Target, urease: MLQLRPNCECCDRDLAPGSRDAMICTFECTFCADCADTRFQGACPNCGGELVRRPVRPASKLETYPASQERVRKPHPECAAA

Starting antibody Fv, with each chain numbered sequentially: VH: QVQLVQSGAEVKKPGSSVKVSCKASGGTDSSGRVSWVRQAPGQGLEWMGWIFPYNGVTNYAQKFQGRVIITADESSNTAYMELNSLKSEDTAVYYCAKSALEIDKKTKKKVAVDMDIWGQGTMVTVSS VL: DIVLTQTPLSLPVSLGDQASISCRSSQSLLSSNGTNRLHWYLQKPGQSPKLLIYKVSNRASGVPDRFSGSGSGTDFTLKISRVEAEDLGVYFCSQNLRGTPPTFGAGTKLELK

A model of the two together, with the target as the first chain:
């Protein structure tokens, strides 16, 4: 099941389950669209693969299948550069 | 300003391997991924792959998967590209290029731009 | 892979002319945050490529303001308002839209008449 992480791994910005600004890789590492563009130029620093827009889970499904509450943040050098 | 200095030209026999180095020096920003791009004589540019130097994560172009190995030694600020099983078609200039920070003139914020700074190139000639 | 088609392949000019180079992409280069990931490089004879313009219209550090870029989606243009001798060489467009390998156009040679 797709994990809906609550924050950008780079800047720690909140990414609600309904957000259209969340970007993910195939391993569900999660970044906001701005960091994905301006820090990583579309490549995930954890796997080297693509970052794509995270699908929004319909609100009616969130009650049974809630978003993750686990905040992940890593000290990627690209994140400190600005 | 960051500068990328590559190892010298090489002449290789078919079936052998080459390892090209790319050392980053100068400037205050050495973070960001390093790409390898080649240019055969009279031809355009061909991306081979990239590496994030601080964690060793790579992505290779499908054409080179299984023949290319890209590595980095963070302690020496040096990336390497090794190409195995060389053929005459691999005769080219090999460039390293890295992401660097540019300043957005409207917002005054720094943004990373891939393949911003390039090394001088390394000619690899594969002949019998 | 995304194909970039440049026109013309050769552009003869006199010094002081305006020059215009086109790059057409096989797919839209618009990313999900609203930016088009199309870039321009100049390769002078015997030199490595040098970044001129990133994300369509942003000049890289040290690039004179006679260089400008425009376009969106699939059609992009590089313009030089007054060609100088140091501008001669081969111009490449490139794309790095997320999820695809970076690719380059075949190049446009800017040369004296």
């Amino acid at each position: 099941m797709l994990q809906l992480r609550p924050n950008c791994e780079c800047c720690d910005r909140d990414l609600a389950p309904g957000s259209r600004d969340a970007m993910i890789c195939t391993f569900e590492c999660t970044f906001c669209a701005d960091c994905a563009d301006t820090r990583f130029q579309g490549a995930c620093p954890n796997c080297g693969g693509e970052l794509v827009r995270r699908p929004v889970r319909p609100a009616s499904k969130l009650e049974t299948y809630p978003a993750s509450q686990e905040r992940v943040r890593k000290p990627h050098p690209e994140c400190a550069a600005a | 300003q960051v500068q990328l200095v590559q190892s010298g030209a090489e002449v290789k026999k078919p079936g052998s391997s080459v390892k090209v180095s790319c050392k980053a020096s100068g400037g205050t920003d050495s973070s960001g991924r390093v790409s390898w791009v080649r240019q055969a004589p009279g031809q355009g540019l061909e991306w081979m792959g990239w590496i994030f130097p601080y964690n060793g994560v790579t992505n290779y172009a499908q054409k080179f998967q299984g023949r290319v190995i890209i590595t980095a030694d963070e302690s020496s600020n040096t990336a390497y590209m090794e190409l195995n099983s060389l053929k005459s078609e691999d005769t080219a200039v090999y460039y390293c290029a890295k992401s660097a920070l540019e300043i957005d003139k409207k917002t005054k914020k720094k943004v990373a731009v891939d393949m911003d700074i390039w090394g001088q190139g390394t000619m690899v000639t594969v002949s019998s | 892979d995304i194909v970039l088609t440049q026109t013309p392949l050769s552009l003869p000019v006199s010094l002081g002319d305006q020059a215009s180079i086109s790059c057409r992409s096989s797919q839209s280069l618009l990313s999900s945050n609203g930016t088009n990931r199309l870039h321009w490089y100049l390769q002078k004879p015997g030199q490595s490529p040098k970044l001129l313009i990133y994300k369509v219209s942003n000049r890289a550090s040290g690039v004179p303001d006679r260089f400008s870029g425009s376009g969106s989606g699939t059609d992009f243009t590089l313009k030089i308002s007054r060609v100088e001798a140091e501008d001669l060489g081969v111009y490449f467009c490139s794309q790095n839209l997320r999820g695809t390998p970076p690719t380059f156009g075949a190049g446009t040679k800017l040369e004296l008449k």

Every structure and binding outcome described here was computed, and nothing was measured.

Round 1 combined VH K110L with VL N33K, and the variant's predicted affinity sank far below that of the starting design. VL Asn33 had rested against target Ala33 and Asp37 and hydrogen-bonded to the latter, while VH Lys110 had bonded to target Arg39 through its backbone. The variant could not be placed reliably on the target, so its new contacts were unknown.

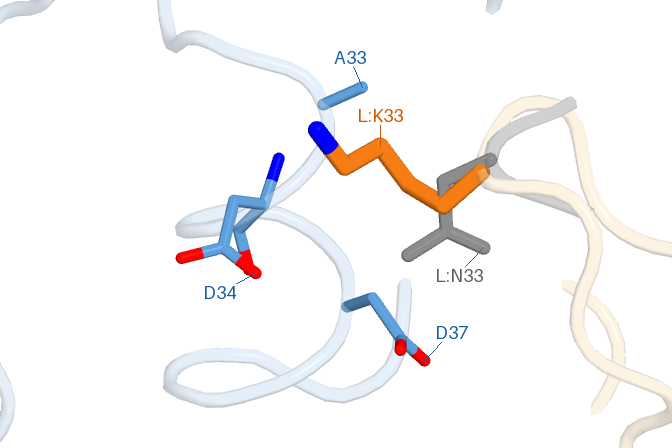
VL N33K overlaid on the earlier pose near target Ala33, Asp34 and Asp37, with the old side chain gray, the new one orange and target residues blue. These views use one predicted model apiece and draw its polar contacts as dashes; some don't hold up in repeat predictions, and the text doesn't count them.

In round 2, VH S31W/Y54L with VL R37N rendered the binder far less potent in the prediction. VH Tyr54 had hydrogen-bonded to target His76 and Glu78, VL Arg37 had formed a salt bridge with target Asp37, and VH Ser31 had only grazed target Pro77. No dependable pose emerged. Losing the hydroxyl, losing the charge or adding a bulky indole could each have contributed.

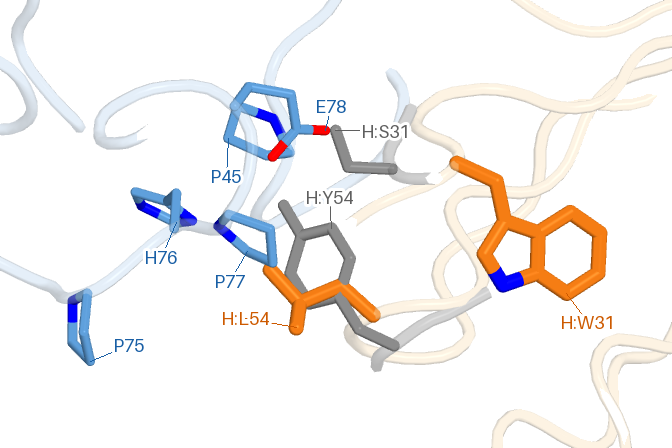
VH S31W/Y54L overlaid on the earlier pose, with target Pro45 and Pro75 through Glu78.

As for VH K110D in round 3, the binder was predicted to bind about as well as before, and the mutation was not kept. Aspartate made the same backbone hydrogen bond to target Arg39 as lysine, which probably explained why reversing the charge mattered so little. VH Tyr54 lost its bond to target His76 at no evident cost.

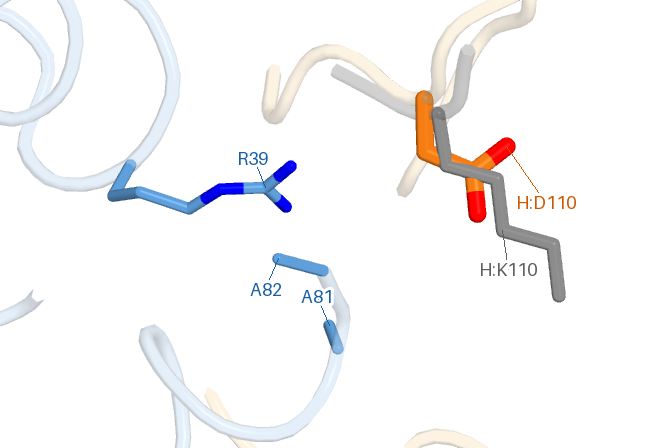
VH K110D with target Arg39, Ala81 and Ala82.

Introducing VH W50H/N55V and VL N96Q in round 4 sharply decreased the computed affinity. VH Trp50 had leaned on target Ala43, VH Asn55 had bonded to the backbone of target Pro45, and VL Asn96 had brushed target Gln41. Histidine offers less surface than tryptophan, and a valine side chain cannot hydrogen-bond, but the modelled complex was too uncertain to show what happened.

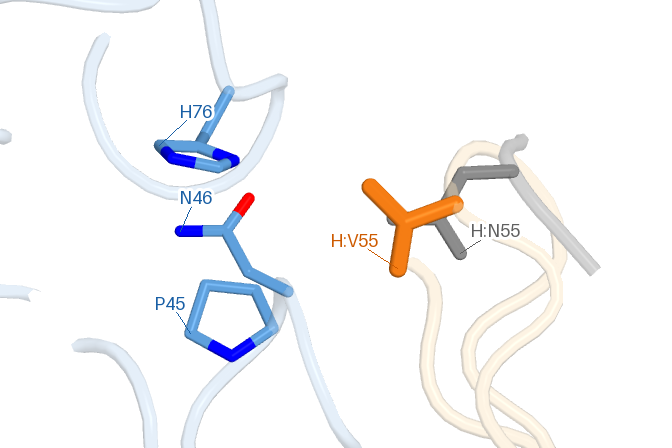
VH N55V overlaid on the earlier pose, with target Pro45, Asn46 and His76.

With VH F52W/Y54E in round 5, binding was expected to be much poorer. VH Trp52 kept the phenylalanine's packing against target Cys44 and Pro45, added a hydrogen bond to the Cys44 backbone and reached target Glu78. VH Glu54, however, only skimmed target Pro75 through Pro77, giving up the tyrosine's packing and hydrogen bonds. Removing that ring and placing an acid near target Glu78 may have outweighed the new contacts.

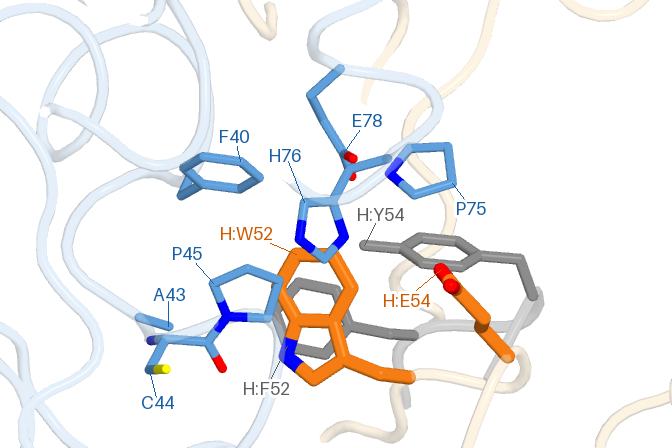
VH F52W/Y54E with target Cys44, Pro45, Pro75, His76 and Glu78.

Round 6 paired VH S31G with VL S32V, and the variant's predicted affinity rose above that of the running best. VL Ser32 had touched target Met23, and valine extended the contact to target Arg53, plausibly because its branched hydrocarbon suited the nonpolar parts of those side chains. VH Gly31 grazed target Pro77 just as serine had. The contacts pointed toward the valine, though neither mutation was tested alone. Both were carried forward.

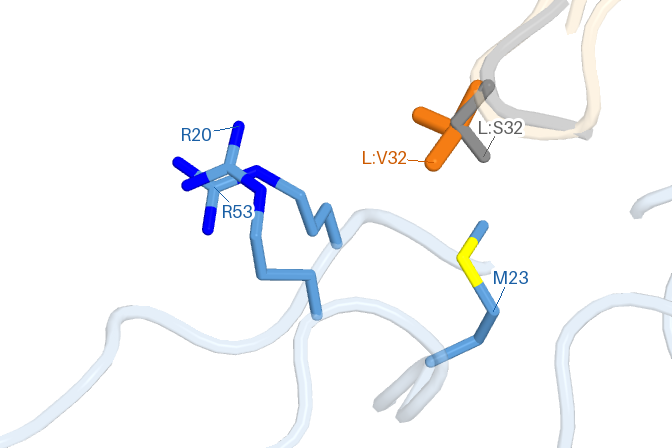
VL S32V with target Arg20, Met23 and Arg53.

In round 7, VH R33Y was predicted to leave the binder far less potent than the running best. VH Arg33 had hydrogen-bonded to the backbone of target Phe40 and Gln41, and the tyrosine variant had no trustworthy pose. A flexible side chain ending in a guanidinium group is well suited to backbone carbonyls, and a rigid phenol probably could not stand in for it.

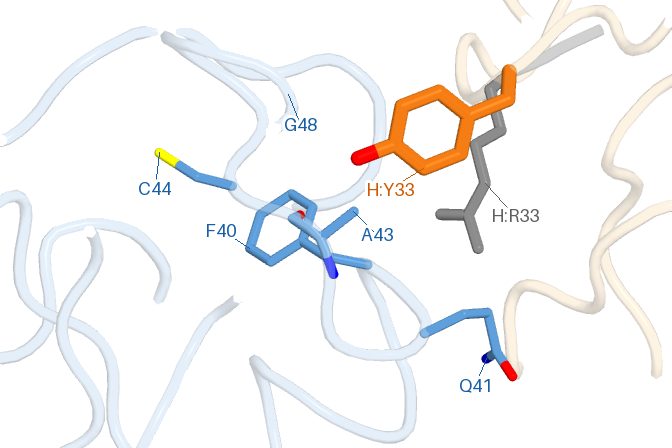
VH R33Y with target Phe40, Gln41, Ala43, Cys44 and Gly48.

As for VH L101I with VL N96K in round 8, the modelled binder ended up binding far worse. VH Ile101 scarcely reached target Ala81, against which leucine had packed, and VL Lys96 lost the asparagine's faint contact with target Gln41. Although contacts formed elsewhere, VH Arg33 let go of the target backbone at Phe40 and Gln41. This suggested a disturbed polar network, which either mutation might have caused.

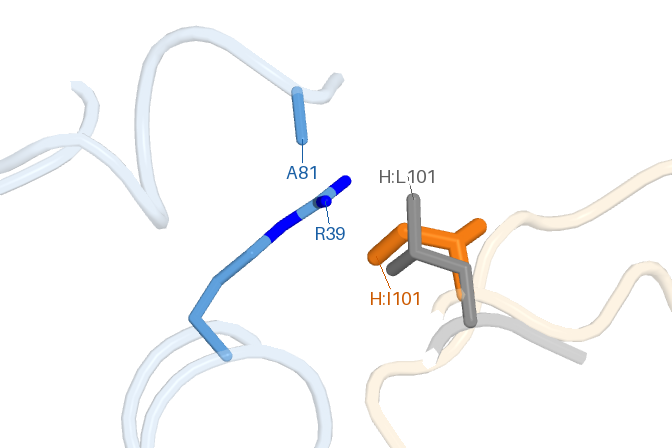
VH L101I with target Arg39 and Ala81.

Introducing VH E102K/A112S and VL V32S in round 9 decreased the predicted affinity. VH position 102 had no lasting target contact with either charge, and VH Ser112 preserved the alanine's contacts with target Thr38, Arg39 and Gln41. The reversion at VL 32 gave up target Arg53, consistent with valine having helped earlier, but VH Leu101 also slipped off target Ala81, and the cause was not isolated.

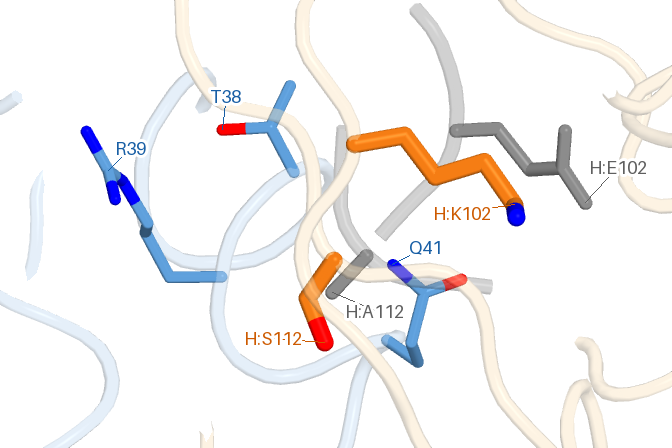
VH E102K/A112S with target Thr38, Arg39 and Gln41.

With VL T35Y in round 10, binding was expected to be poorer. Tyrosine lay against target Asp37, which threonine had hardly reached, but VL Asn33 lost its hydrogen bond to that aspartate, and VH Ser99 and Asp114 lost contacts with target Gln41. The large ring may have crowded a site better served by small polar groups.

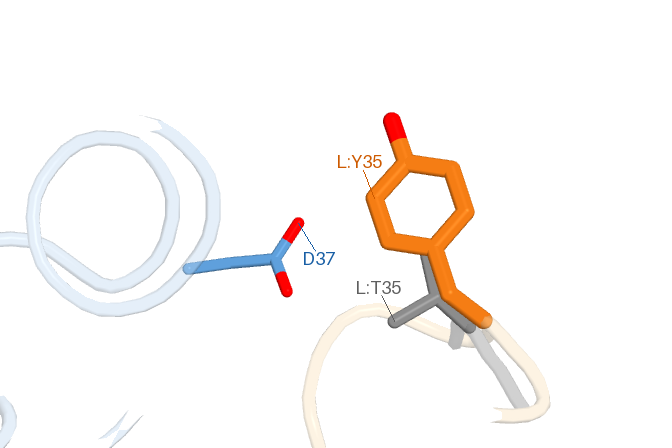
VL T35Y with target Asp37.

In round 11, the VH Y54W variant's computed affinity fell below that of the running best. Tryptophan still sat against target Pro77 but lacked the tyrosine's packing and hydrogen bond with target Glu78. An aromatic ring appeared sufficient for the proline contact, while the larger indole seemed a poorer match for its surroundings.

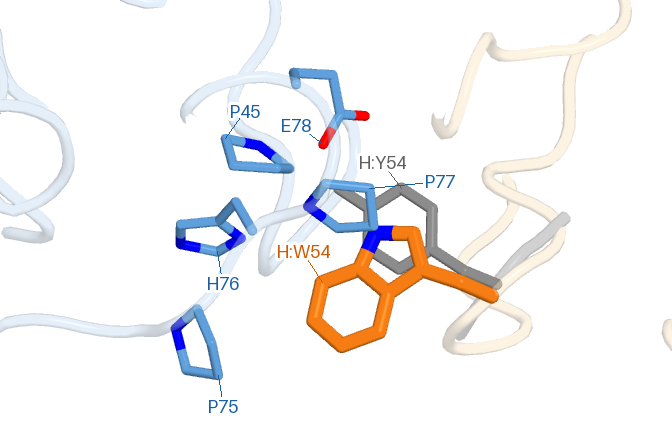
VH Y54W with target Pro45 and Pro75 through Glu78.

In round 12, VH R33S/Y54F with VL G99Q rendered the binder much less potent in the prediction. VH Ser33 fell short of the target backbone that arginine had held. VH Phe54 covered target Pro75 and Pro77 but had no hydroxyl for Glu78, and VL Gln99 gained only a glancing contact with target Glu50. A new salt bridge between VH Lys109 and target Asp34 evidently did not compensate.

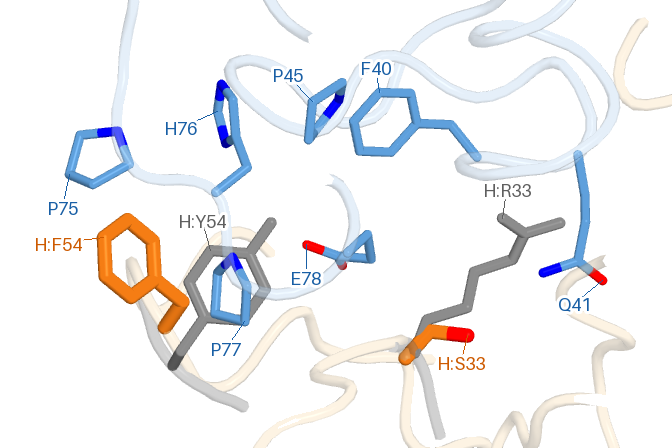
VH R33S/Y54F with target Phe40, Gln41, Pro75, Pro77 and Glu78.

As for VL S31T in round 13, the binder was predicted to bind better, and it became the running best. Serine had made no stable target contact, and threonine merely brushed target Asp37. Meanwhile VH Phe52 came away from target Cys44, and VH Ser99 lost its bond to target Gln41, so those contacts appeared dispensable. The contacts did not explain the gain.

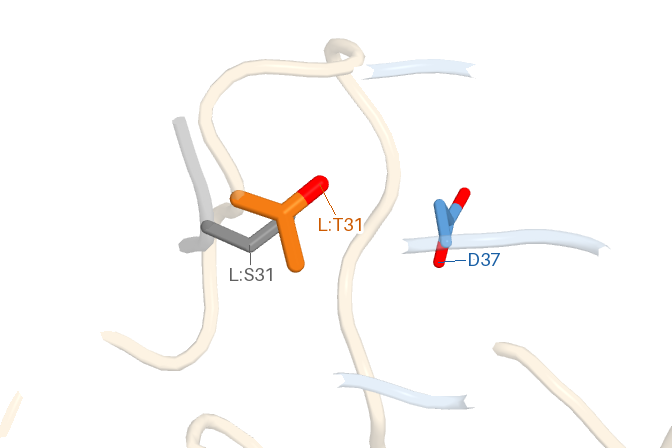
VL S31T with target Asp37.

Introducing VH G32N/N59Q in round 14 greatly decreased the modelled affinity. VH Asn59 had nestled against target Gly48 and bonded to its backbone, whereas glutamine only skimmed Gly48 and Gly49, perhaps because the extra methylene displaced the amide. VH Asn32, like glycine, hardly touched target Glu78, but neighboring VH Arg33 lost its bond to the target Phe40 backbone. Either mutation could have been responsible.

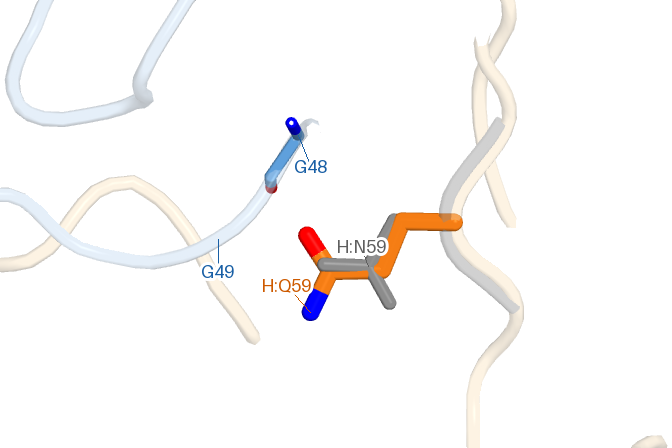
VH N59Q with target Gly48 and Gly49.

With VL R37I/K55I in round 15, binding was expected to be far poorer. VL Arg37 and Lys55 had each formed a salt bridge with target Asp37, and the variant yielded no reliable pose. Replacing them with hydrocarbon probably left that carboxylate without partners to offset the cost of taking it out of water.

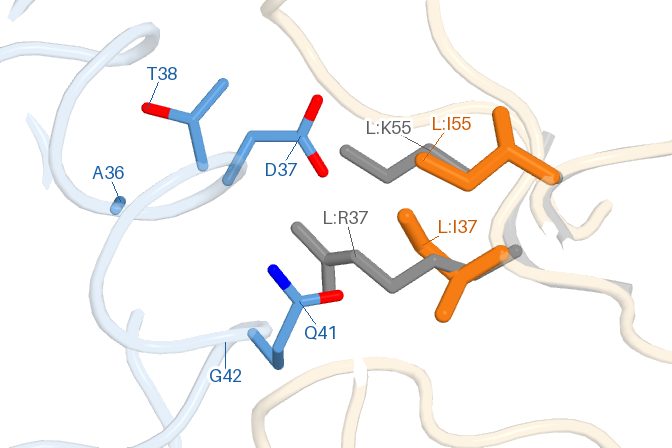
VL R37I/K55I overlaid on the earlier pose, with target Asp37, Thr38 and Gln41.

Round 16 combined VH R33H/V57T with VL R98G, and the variant's predicted affinity dropped below that of the running best. VH His33 lost the arginine's bond to the target Phe40 backbone, and VL Gly98 lost a salt bridge with target Glu50. VH Thr57 kept the valine's contact with target Cys47 and traded packing against target Asn46 for a hydrogen bond to its backbone. That bond was probably too little to make up for the missing arginines.

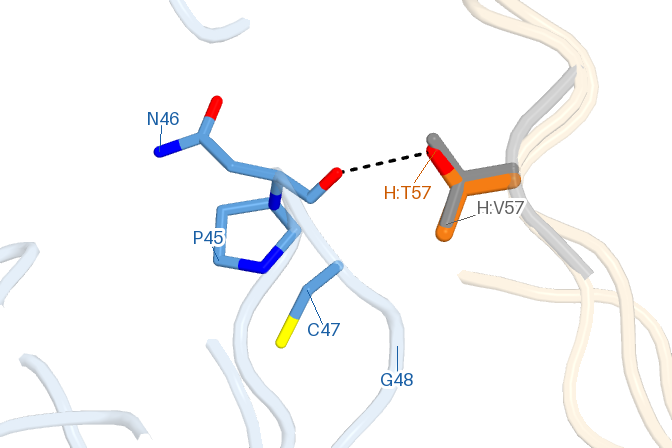
VH V57T with target Pro45, Asn46, Cys47 and Gly48.

In round 17, VH G31A/F52R/A112L was predicted to make the binder more potent, and the mutations were kept. VH Arg52 retained the phenylalanine's packing against target Pro45, hydrogen-bonded to that residue's backbone and to target His76, and formed a salt bridge with target Glu78. VH Ala31 settled against target Pro77 and Glu78, where glycine had only grazed the proline. VH Leu112 kept its backbone bonds to target Thr38 and Gln41 while its packing moved from Arg39 to Glu78.

VH Tyr54 in turn released target Glu78 and bonded to the target Pro75 backbone, and the VH Gly32 backbone picked up Glu78. Enclosing this acid while supplying a countercharge was a plausible source of the gain, though no single mutation could be credited.

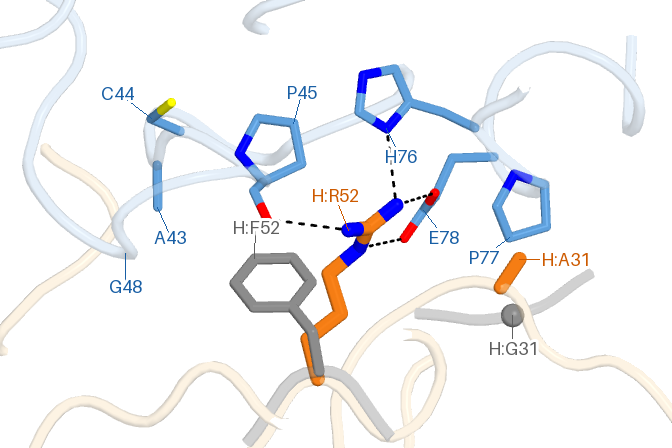
VH G31A/F52R with target Pro45, His76, Pro77 and Glu78.

The round 17 variant was the best overall and was predicted to bind far better than the start, from which it differed by VH S31A/F52R/A112L and VL S31T/S32V.

Final design: VH: QVQLVQSGAEVKKPGSSVKVSCKASGGTDSAGRVSWVRQAPGQGLEWMGWIRPYNGVTNYAQKFQGRVIITADESSNTAYMELNSLKSEDTAVYYCAKSALEIDKKTKKKVLVDMDIWGQGTMVTVSS VL: DIVLTQTPLSLPVSLGDQASISCRSSQSLLTVNGTNRLHWYLQKPGQSPKLLIYKVSNRASGVPDRFSGSGSGTDFTLKISRVEAEDLGVYFCSQNLRGTPPTFGAGTKLELK

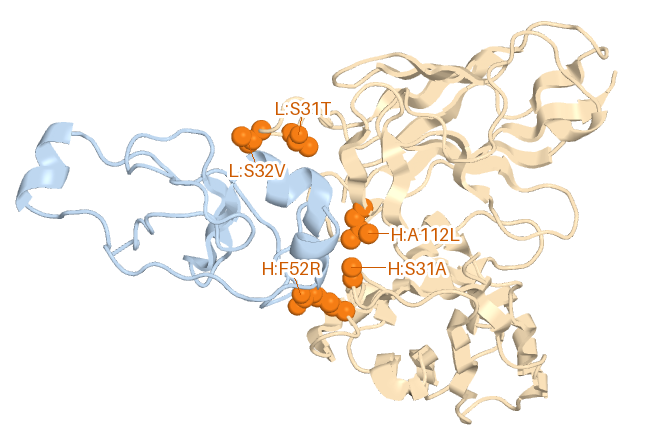
The whole final complex, with the target pale blue, the binder pale orange and side chains that differ from the start as orange spheres.

The predictions favored a binder that met the target's acids with positive charges: VL Arg37 and Lys55 at target Asp37, VL Arg98 at target Glu50, and VH Arg52 at target Glu78. Small polar VL Asn33 and Thr35 completed the Asp37 site. Along the target backbone from Phe40 to Gly48, they favored hydrogen-bonding side chains of matching reach, namely arginine at VH 33 and asparagine at VH 55 and 59. Packing came from VH Trp50 at target Ala43, VH Ala31 and Tyr54 at target Pro77, VH Leu101 and Leu112 at target Ala81 and Glu78, and VL Val32 at target Met23 and Arg53. Threonine was preferred to serine at VL 31, while VH 110, which bonded through its backbone, tolerated a charge reversal.

The clearest changes to avoid, each tested alone, were tyrosine at VH 33 or VL 35 and tryptophan at VH 54. The predictions also disfavored removing the charges around target Asp37 or replacing the interface asparagines, although that evidence came only from combined mutations.